# Designing a minibinder against a Paenibacillus MerR family regulator

The target is a MerR family DNA-binding transcriptional regulator from an unclassified Paenibacillus, possibly a single domain of that protein.

Target sequence: MDYRPKNLGEKYGLSASTLRNYEAKGLMPPADRSSNGYRMFTERHEAYLACIQAMAPAFGMDVTSEVMHCLGRNELDDAMWIVRD

Starting minibinder: MYKELIREYIKNPEKREEVLEKLKNLIKNGTKEEIRELAEALGEVFEEEGPDFELWNEIVDFYRKIHPVDKKEDRELIADFIGGFARVISKLQQ

Modelled complex:
Amino acid sequence: MDYRPKNLGEKYGLSASTLRNYEAKGLMPPADRSSNGYRMFTERHEAYLACIQAMAPAFGMDVTSEVMHCLGRNELDDAMWIVRD
Amino acid sequence: MYKELIREYIKNPEKREEVLEKLKNLIKNGTKEEIRELAEALGEVFEEEGPDFELWNEIVDFYRKIHPVDKKEDRELIADFIGGFARVISKLQQ
């Protein structure tokens, strides 16, 4: 897949501003930079978005955000405690 | 075992629709235990083979369509899917 922000946003039905907001709030890692300085996502970034998409309708964004912050810190056990609680 | 169905989807593009329909039928008609087993298998195969985001999105979107009225039970089974995928995210960060 071409991981330019526009293409990833279109795949998940999200605006560019929503993706930047997710980055700013720490719900996903910051975009990588290409050799030319352009923002580029990776498979890792898509994994975060796919997780958010699965969680938000069922748990709401507050719980989803808490879980995603734990995953960003690689605190898997804490993330799963929140999901199971 | 559901792992082989999931591997078949990933490795055989021409069989994708057929396998997806089998997985959707399990979600629609399966017991809670069978759906939990599917969620675990999905995570395990994604750890082994890498994530297939199209399959993930199809399964989760379909699950939510079928189980919209059982909010607590929906959250418990969604948690099982999330548990598998969280391990995949952790692996991708390493």

All structures and binding effects described here are predicted by computation, and none has been measured in a laboratory.

## 1. F53S and R64L

The F53S/R64L variant is set against the starting design, the first incumbent, and its predicted binding is far inferior. In the incumbent, the binder's fourth helix packs Phe53 against target Glu43, Glu46, Ala47 and Ala50, and Arg64 against target Pro57. With both replaced, no reliable binding pose emerges, and this design alone cannot show which change is responsible.

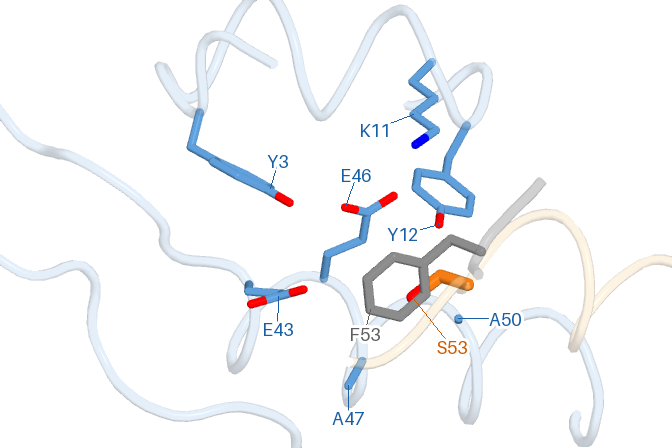
The F53S site near target Glu43, Glu46, Ala47 and Ala50, with the old side chain in gray, the new one in orange and target residues in blue. Each close-up shows one of several predicted models, with close polar atoms joined by dashes; the text follows the consensus of the predictions, so the two can differ.

## 2. F53S

On its own, F53S seems to diminish predicted affinity sharply. Again the complex cannot be placed with confidence, so losing the ring is enough even with binder Arg64 intact. The target's small alanines probably leave a shallow surface that phenylalanine covers and serine cannot reach.

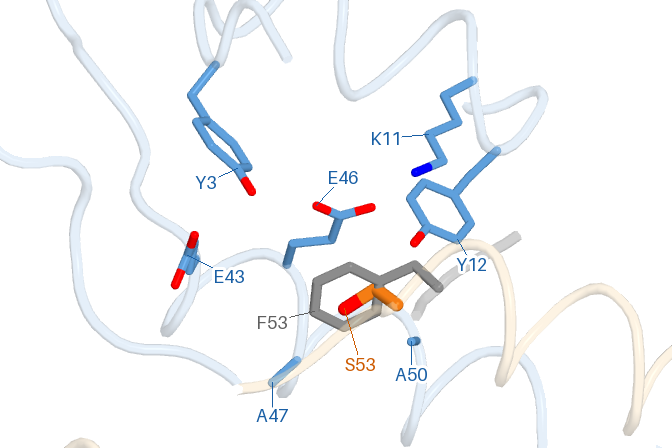
F53S beside target Glu43, Glu46, Ala47 and Ala50.

## 3. F53K

With F53K, modelled binding comes out much weaker than for the incumbent. Lysine could in principle pair with target Glu43 or Glu46, yet no dependable pose is found. Taken with serine, this suggests that the site needs a broad nonpolar face, which length and complementary charge cannot replace.

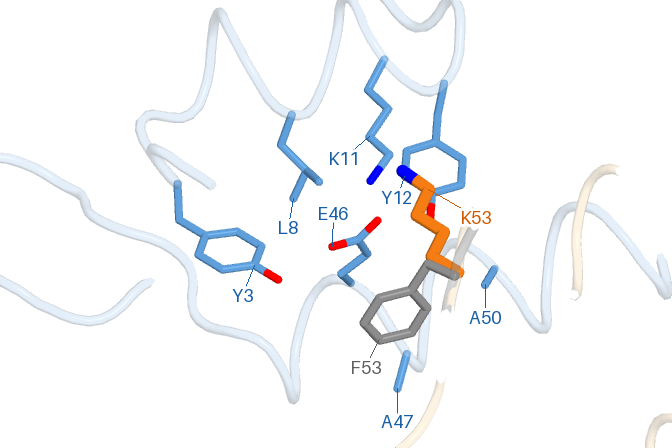
F53K, laid onto the earlier design's pose, near target Glu46, Ala47 and Ala50.

## 4. A79V

The A79V variant's affinity is estimated to be lower than the incumbent's. On the binder's fifth helix, valine touches target Val83 and Arg84 just as alanine does, while binder Ile82 loses target Cys51. The branched side chain may hold the helix slightly away from a surface it already fits closely.

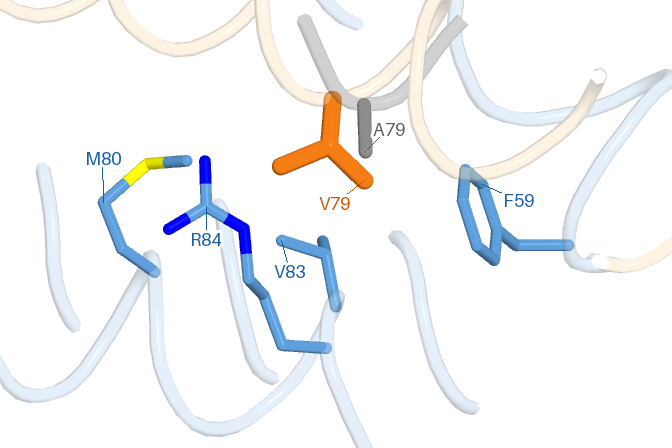
A79V beside target Val83 and Arg84.

## 5. I82W

The predicted outcome of I82W is a large loss in engagement of the target. Binder Ile82 sits among target Cys51, Ala54, Met55 and Val83. Tryptophan gives up Ala54 and reaches target Val67, Leu71, Ala79 and Met80, while binder Arg75 loses target Ala58. Touching more residues need not mean fitting better: the indole is probably too large for this hydrophobic pocket.

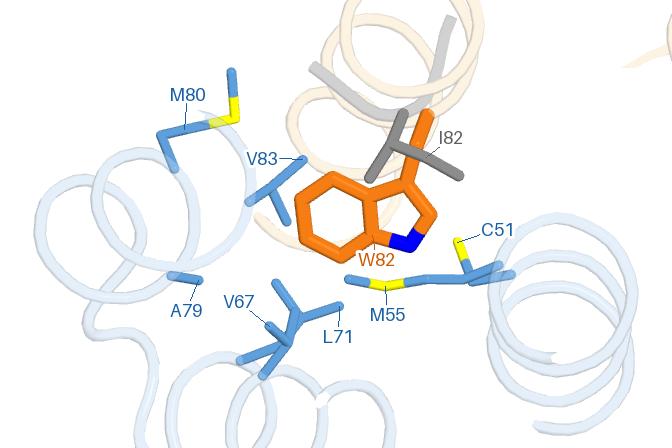
I82W among target Cys51, Met55, Val67, Leu71, Met80 and Val83.

## 6. S90Q and Q93N

Set against the incumbent, the S90Q/Q93N variant shows superior predicted binding. Near the binder's C-terminus, Ser90 hydrogen-bonds to target Asn74; the longer Gln90 bonds to that residue's backbone and packs against target Leu76. Binder Asn93 keeps the glutamine's hydrogen bonds to target Arg44, Tyr48, Asn74 and the Leu71 backbone, but rests on Asn74 instead of Arg44 and Tyr48. Binder Ile89 also gains target Leu71, while binder Phe85 loses target Cys51.

Amides both donate and accept hydrogen bonds, and these lengths may suit this polar patch better. Neither change can be credited separately, and both pass into the new incumbent.

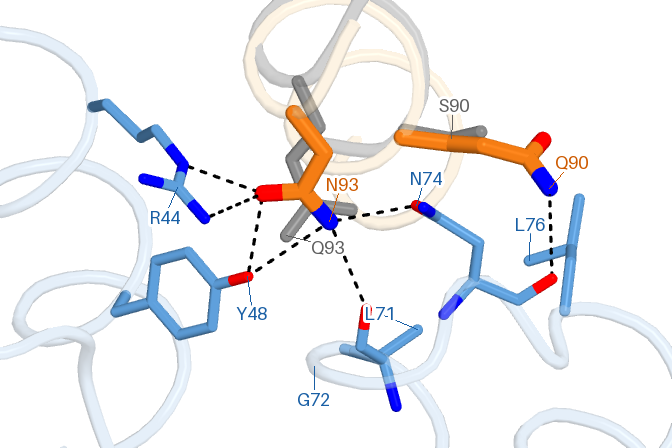
S90Q and Q93N with target Arg44, Tyr48, Leu71, Asn74 and Leu76.

## 7. E76V

E76V seems to leave predicted affinity intact. Binder Glu76 only grazes target Arg84, and valine makes no lasting contact, so this peripheral charge apparently contributes little. The incumbent stays.

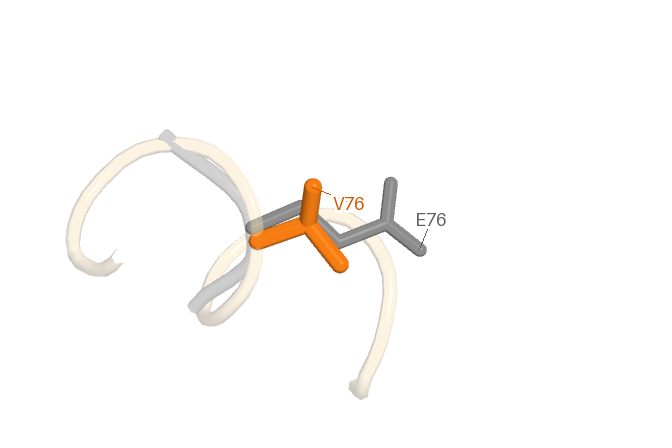
E76V, with no target residue close enough to be drawn.

## 8. P51E

With P51E, computed binding comes out weaker than for the incumbent. Pro51, in a binder loop, packs against target Glu43, and the change puts a negative charge next to that carboxylate. Nearby packing is reshuffled, with both gains and losses. Repulsion is the likely cost, perhaps compounded by a loop that no longer has proline's rigidity.

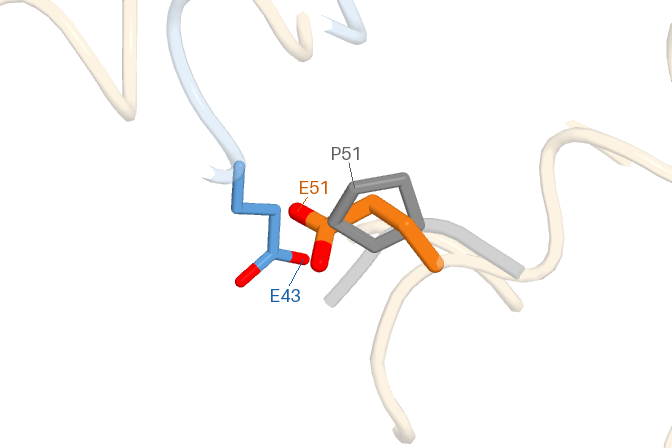
P51E beside target Glu43.

## 9. I78F and N93L

The I78F/N93L variant's affinity is estimated to be lower than the incumbent's. Binder Phe78 keeps the isoleucine's contact with target Phe59 and adds target Ala54. Binder Leu93 merely packs against target Arg44, forfeiting the asparagine's hydrogen bonds. Binder Arg75 gains bonds to the backbone of target Val83 and Asp85, but evidently the gains do not compensate. The lost polar network is a plausible cause, although the changes are not separated.

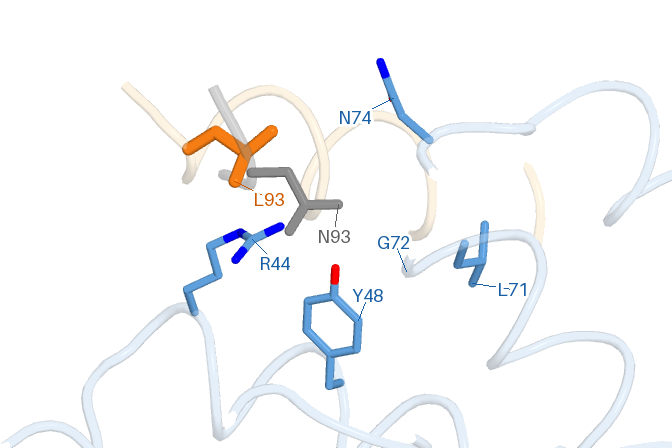
N93L near target Arg44, Tyr48, Leu71 and Asn74.

## 10. I89Y

For engagement of the target, I89Y is predicted to be a large loss. Tyrosine meets the same target residues as binder Ile89: Ala47, Tyr48, Cys51 and Leu71. Its neighbours shift, however, with binder Phe85 losing target Ala50 and binder Ala86 moving from target Leu71 to Leu76. The larger, hydroxyl-bearing ring probably crowds a site suited to a compact aliphatic group.

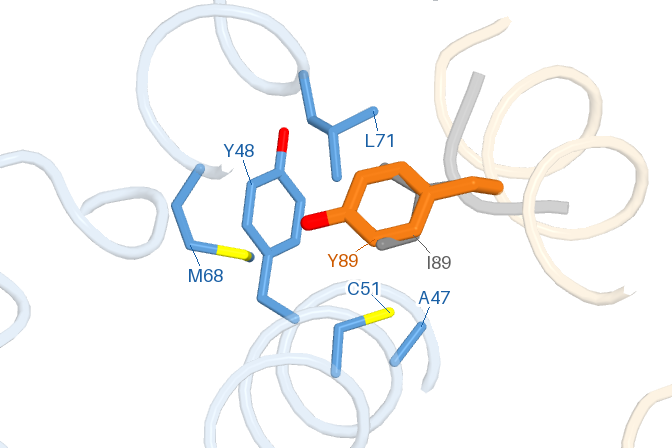
I89Y among target Ala47, Tyr48, Cys51 and Leu71.

## 11. N57L

When the N57L variant is set against the incumbent, their predicted binding is indistinguishable. Binder Asn57 hydrogen-bonds to target Tyr12 and packs against it. Leucine drops the bond but spreads across target Tyr12, Ala50, Gln53 and Ala54, while binder Ile82 and Ile89 lose some packing. Nonpolar contact appears to offset these losses, and the change is not kept.

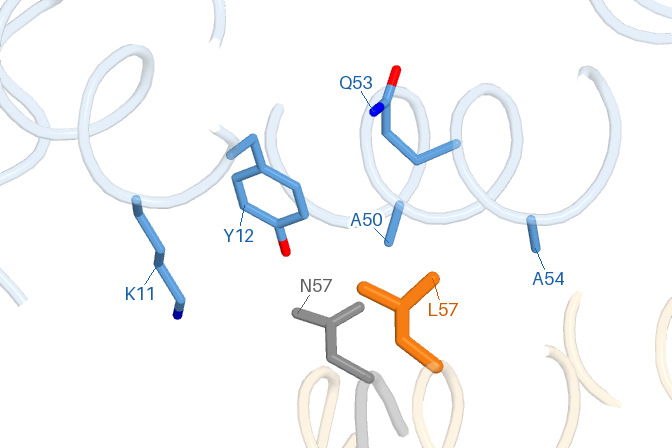
N57L beside target Tyr12, Ala50, Gln53 and Ala54.

## 12. N57S and A86N

Together, N57S and A86N seem to diminish predicted affinity greatly. Binder Ser57 loses target Tyr12 without offering leucine's packing in return. Binder Asn86 keeps the alanine's contact with target Leu71 and adds target Leu76, but this places a polar amide against leucines that cannot hydrogen-bond through their side chains. Either change, or both, could account for the drop.

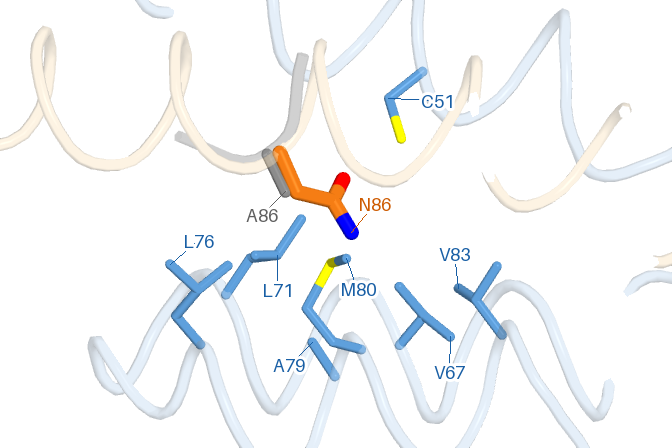
A86N near target Leu71, Leu76 and Met80.

## 13. D80I

With D80I, predicted binding comes out weaker than for the incumbent. Binder Asp80 forms a salt bridge with target Arg84, whereas isoleucine finds no stable partner. Unlike the glancing contact of binder Glu76, this ion pair appears to matter.

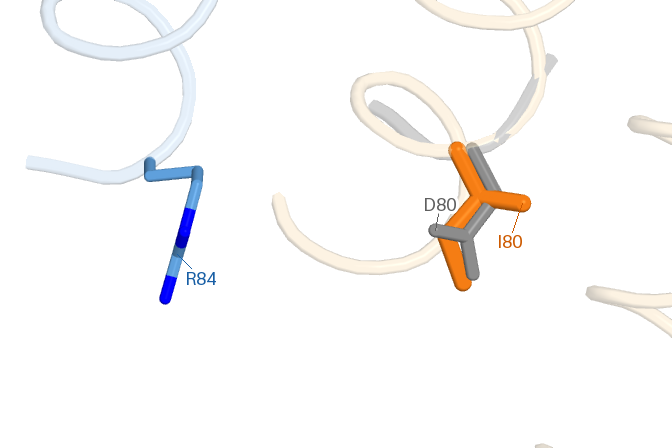
D80I beside target Arg84.

## 14. R64W

The R64W variant's affinity is estimated to be close to the incumbent's. Binder Arg64 packs against target Pro57 and hydrogen-bonds to the backbone of target Gln53. Tryptophan instead packs against target Ala58 and bonds to the backbone of target Ala54. One combination of hydrogen-bond donor and packing surface seems to substitute for another, and the incumbent is retained.

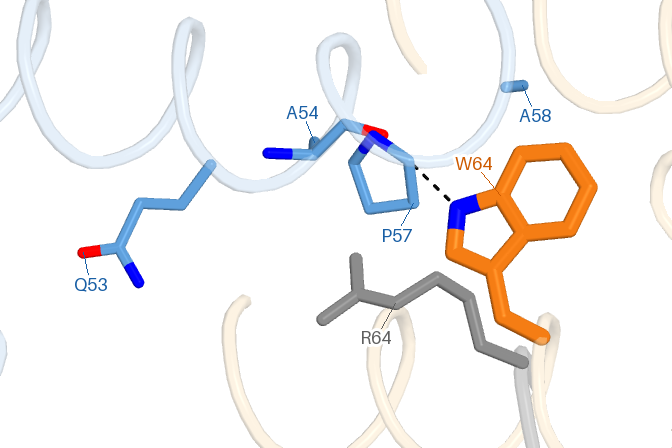
R64W with target Gln53, Ala54, Pro57 and Ala58.

## 15. N93W

The modelled outcome of N93W is a large loss of binding. Binder Trp93 lies against target Glu43, Arg44 and Ala47 and makes none of the asparagine's hydrogen bonds. Binder Pro51, Phe53 and Ile89 also lose packing. This isolated change supports the inference from leucine that nonpolar bulk cannot replace the amide's network.

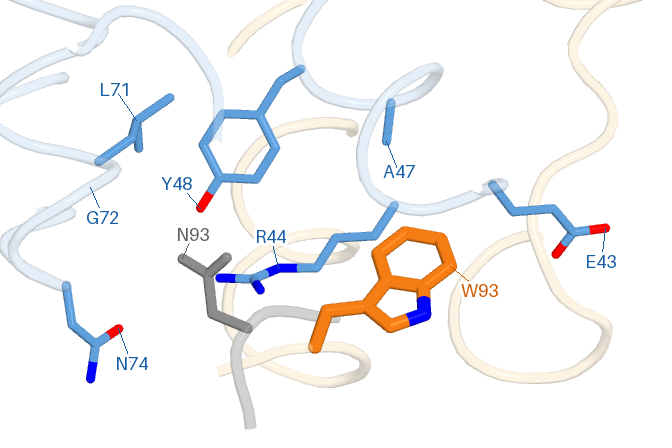
N93W near target Glu43, Arg44, Ala47, Tyr48 and Asn74.

## 16. E54R

The E54R variant is set against the incumbent, and its predicted binding is superior. Binder Glu54, on the fourth helix, forms a salt bridge with target Lys11, while arginine makes no persistent contact with the target. The contacts do not explain the gain, though longer-range electrostatics or an effect within the binder might. E54R joins S90Q and Q93N in the new incumbent.

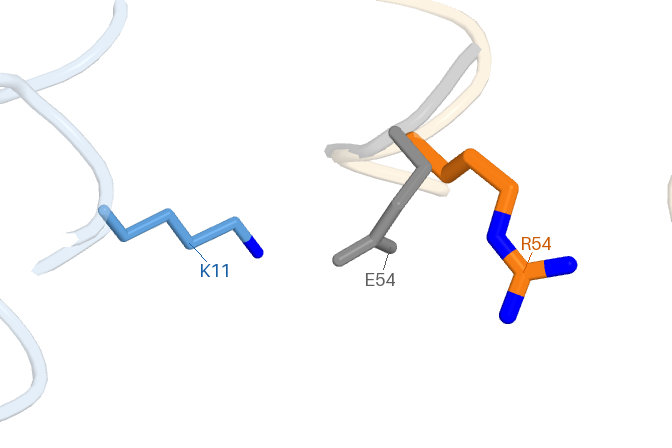
E54R near target Lys11.

## 17. R75Y and L92W

R75Y with L92W seems to diminish predicted affinity severely. Binder Tyr75 packs against target Ala58 and Phe59, as the arginine does. Binder Trp92 extends the leucine's contact with target Arg44 to Glu43 and Ala47, while binder Pro51, Trp56 and Phe85 lose packing. Crowding by the indole is possible, but this design cannot divide the cost between the changes.

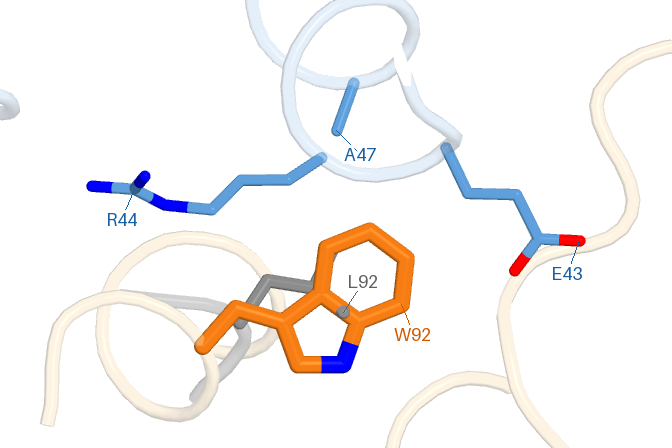
L92W beside target Glu43, Arg44 and Ala47.

## 18. F85M

With F85M, computed binding comes out stronger than for the incumbent. Binder Phe85 packs against target Ala47, Ala50 and Cys51, and methionine keeps only Ala47. Elsewhere, binder Ile82 gains target Ala54, and binder Gln90 packs against target Asn74 and bonds to the backbone of target Leu71. Binder Arg64, Ile78 and Ile89 give up contacts. A slimmer, flexible side chain may let the fifth helix settle more favorably, and the change is carried forward.

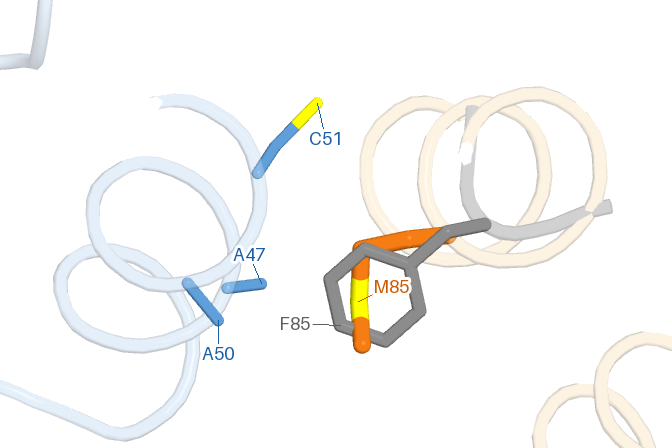
F85M near target Ala47, Ala50 and Cys51.

## 19. R75Y

The R75Y variant's affinity is estimated to be far lower than the incumbent's. Binder Tyr75 retains the contacts with target Ala58 and Phe59, and binder Ile78 regains Phe59, so the packing does not explain the loss. Arginine's charge or flexibility may be what counts. R75Y could therefore account for the drop in design 17, leaving the effect of L92W unresolved.

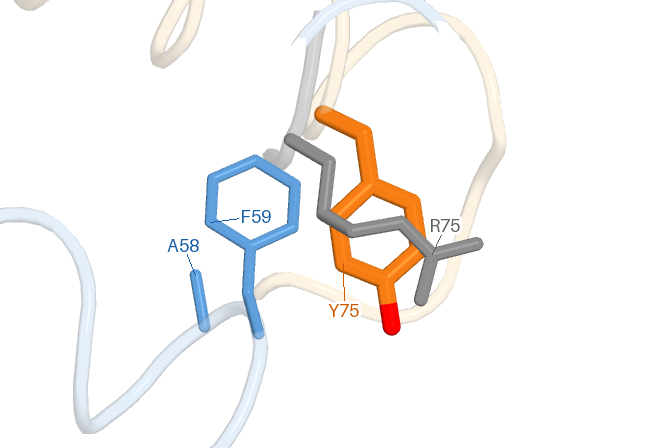
R75Y beside target Ala58 and Phe59.

## The final design

The best design overall is design 18, which carries E54R, F85M, S90Q and Q93N. It is predicted to bind far better than the starting design, through a confidently modelled interface.

Final sequence: MYKELIREYIKNPEKREEVLEKLKNLIKNGTKEEIRELAEALGEVFEEEGPDFRLWNEIVDFYRKIHPVDKKEDRELIADFIGGMARVIQKLNQ

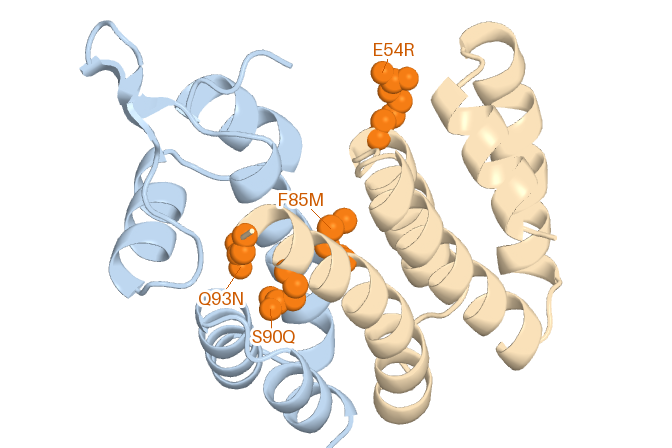
The whole final complex, with the target in pale blue, the binder in pale orange and the side chains that differ from the start as orange spheres.

## What this target wants from a binder

The predictions favor a closely fitted nonpolar core on the binder's fourth and fifth helices. Phe53 covers the surface around target Ala47 and Ala50, while Ile82 and Ile89 fill the stretch lined by target Tyr48, Cys51, Met55 and Leu71. Alanine suits binder position 79, and flexible methionine is preferred to phenylalanine at 85.

Around this core, the predictions favor the binder's Gln90 and Asn93 amides at the patch around target Asn74, and Asp80 opposite target Arg84. Arginine is preferred at binder positions 54 and 75, for reasons the contacts leave open. Binder positions 57, 64 and 76 tolerate leucine, tryptophan and valine, respectively, without predicted gain.

The changes to avoid in the binder, on these predictions, are serine or lysine at 53, large aromatics at 82 and 89, tyrosine at 75, nonpolar replacements at 80 and 93, and an acid at 51 facing target Glu43. Throughout, fit and chemical complementarity appear to count for more than the number of residues touched.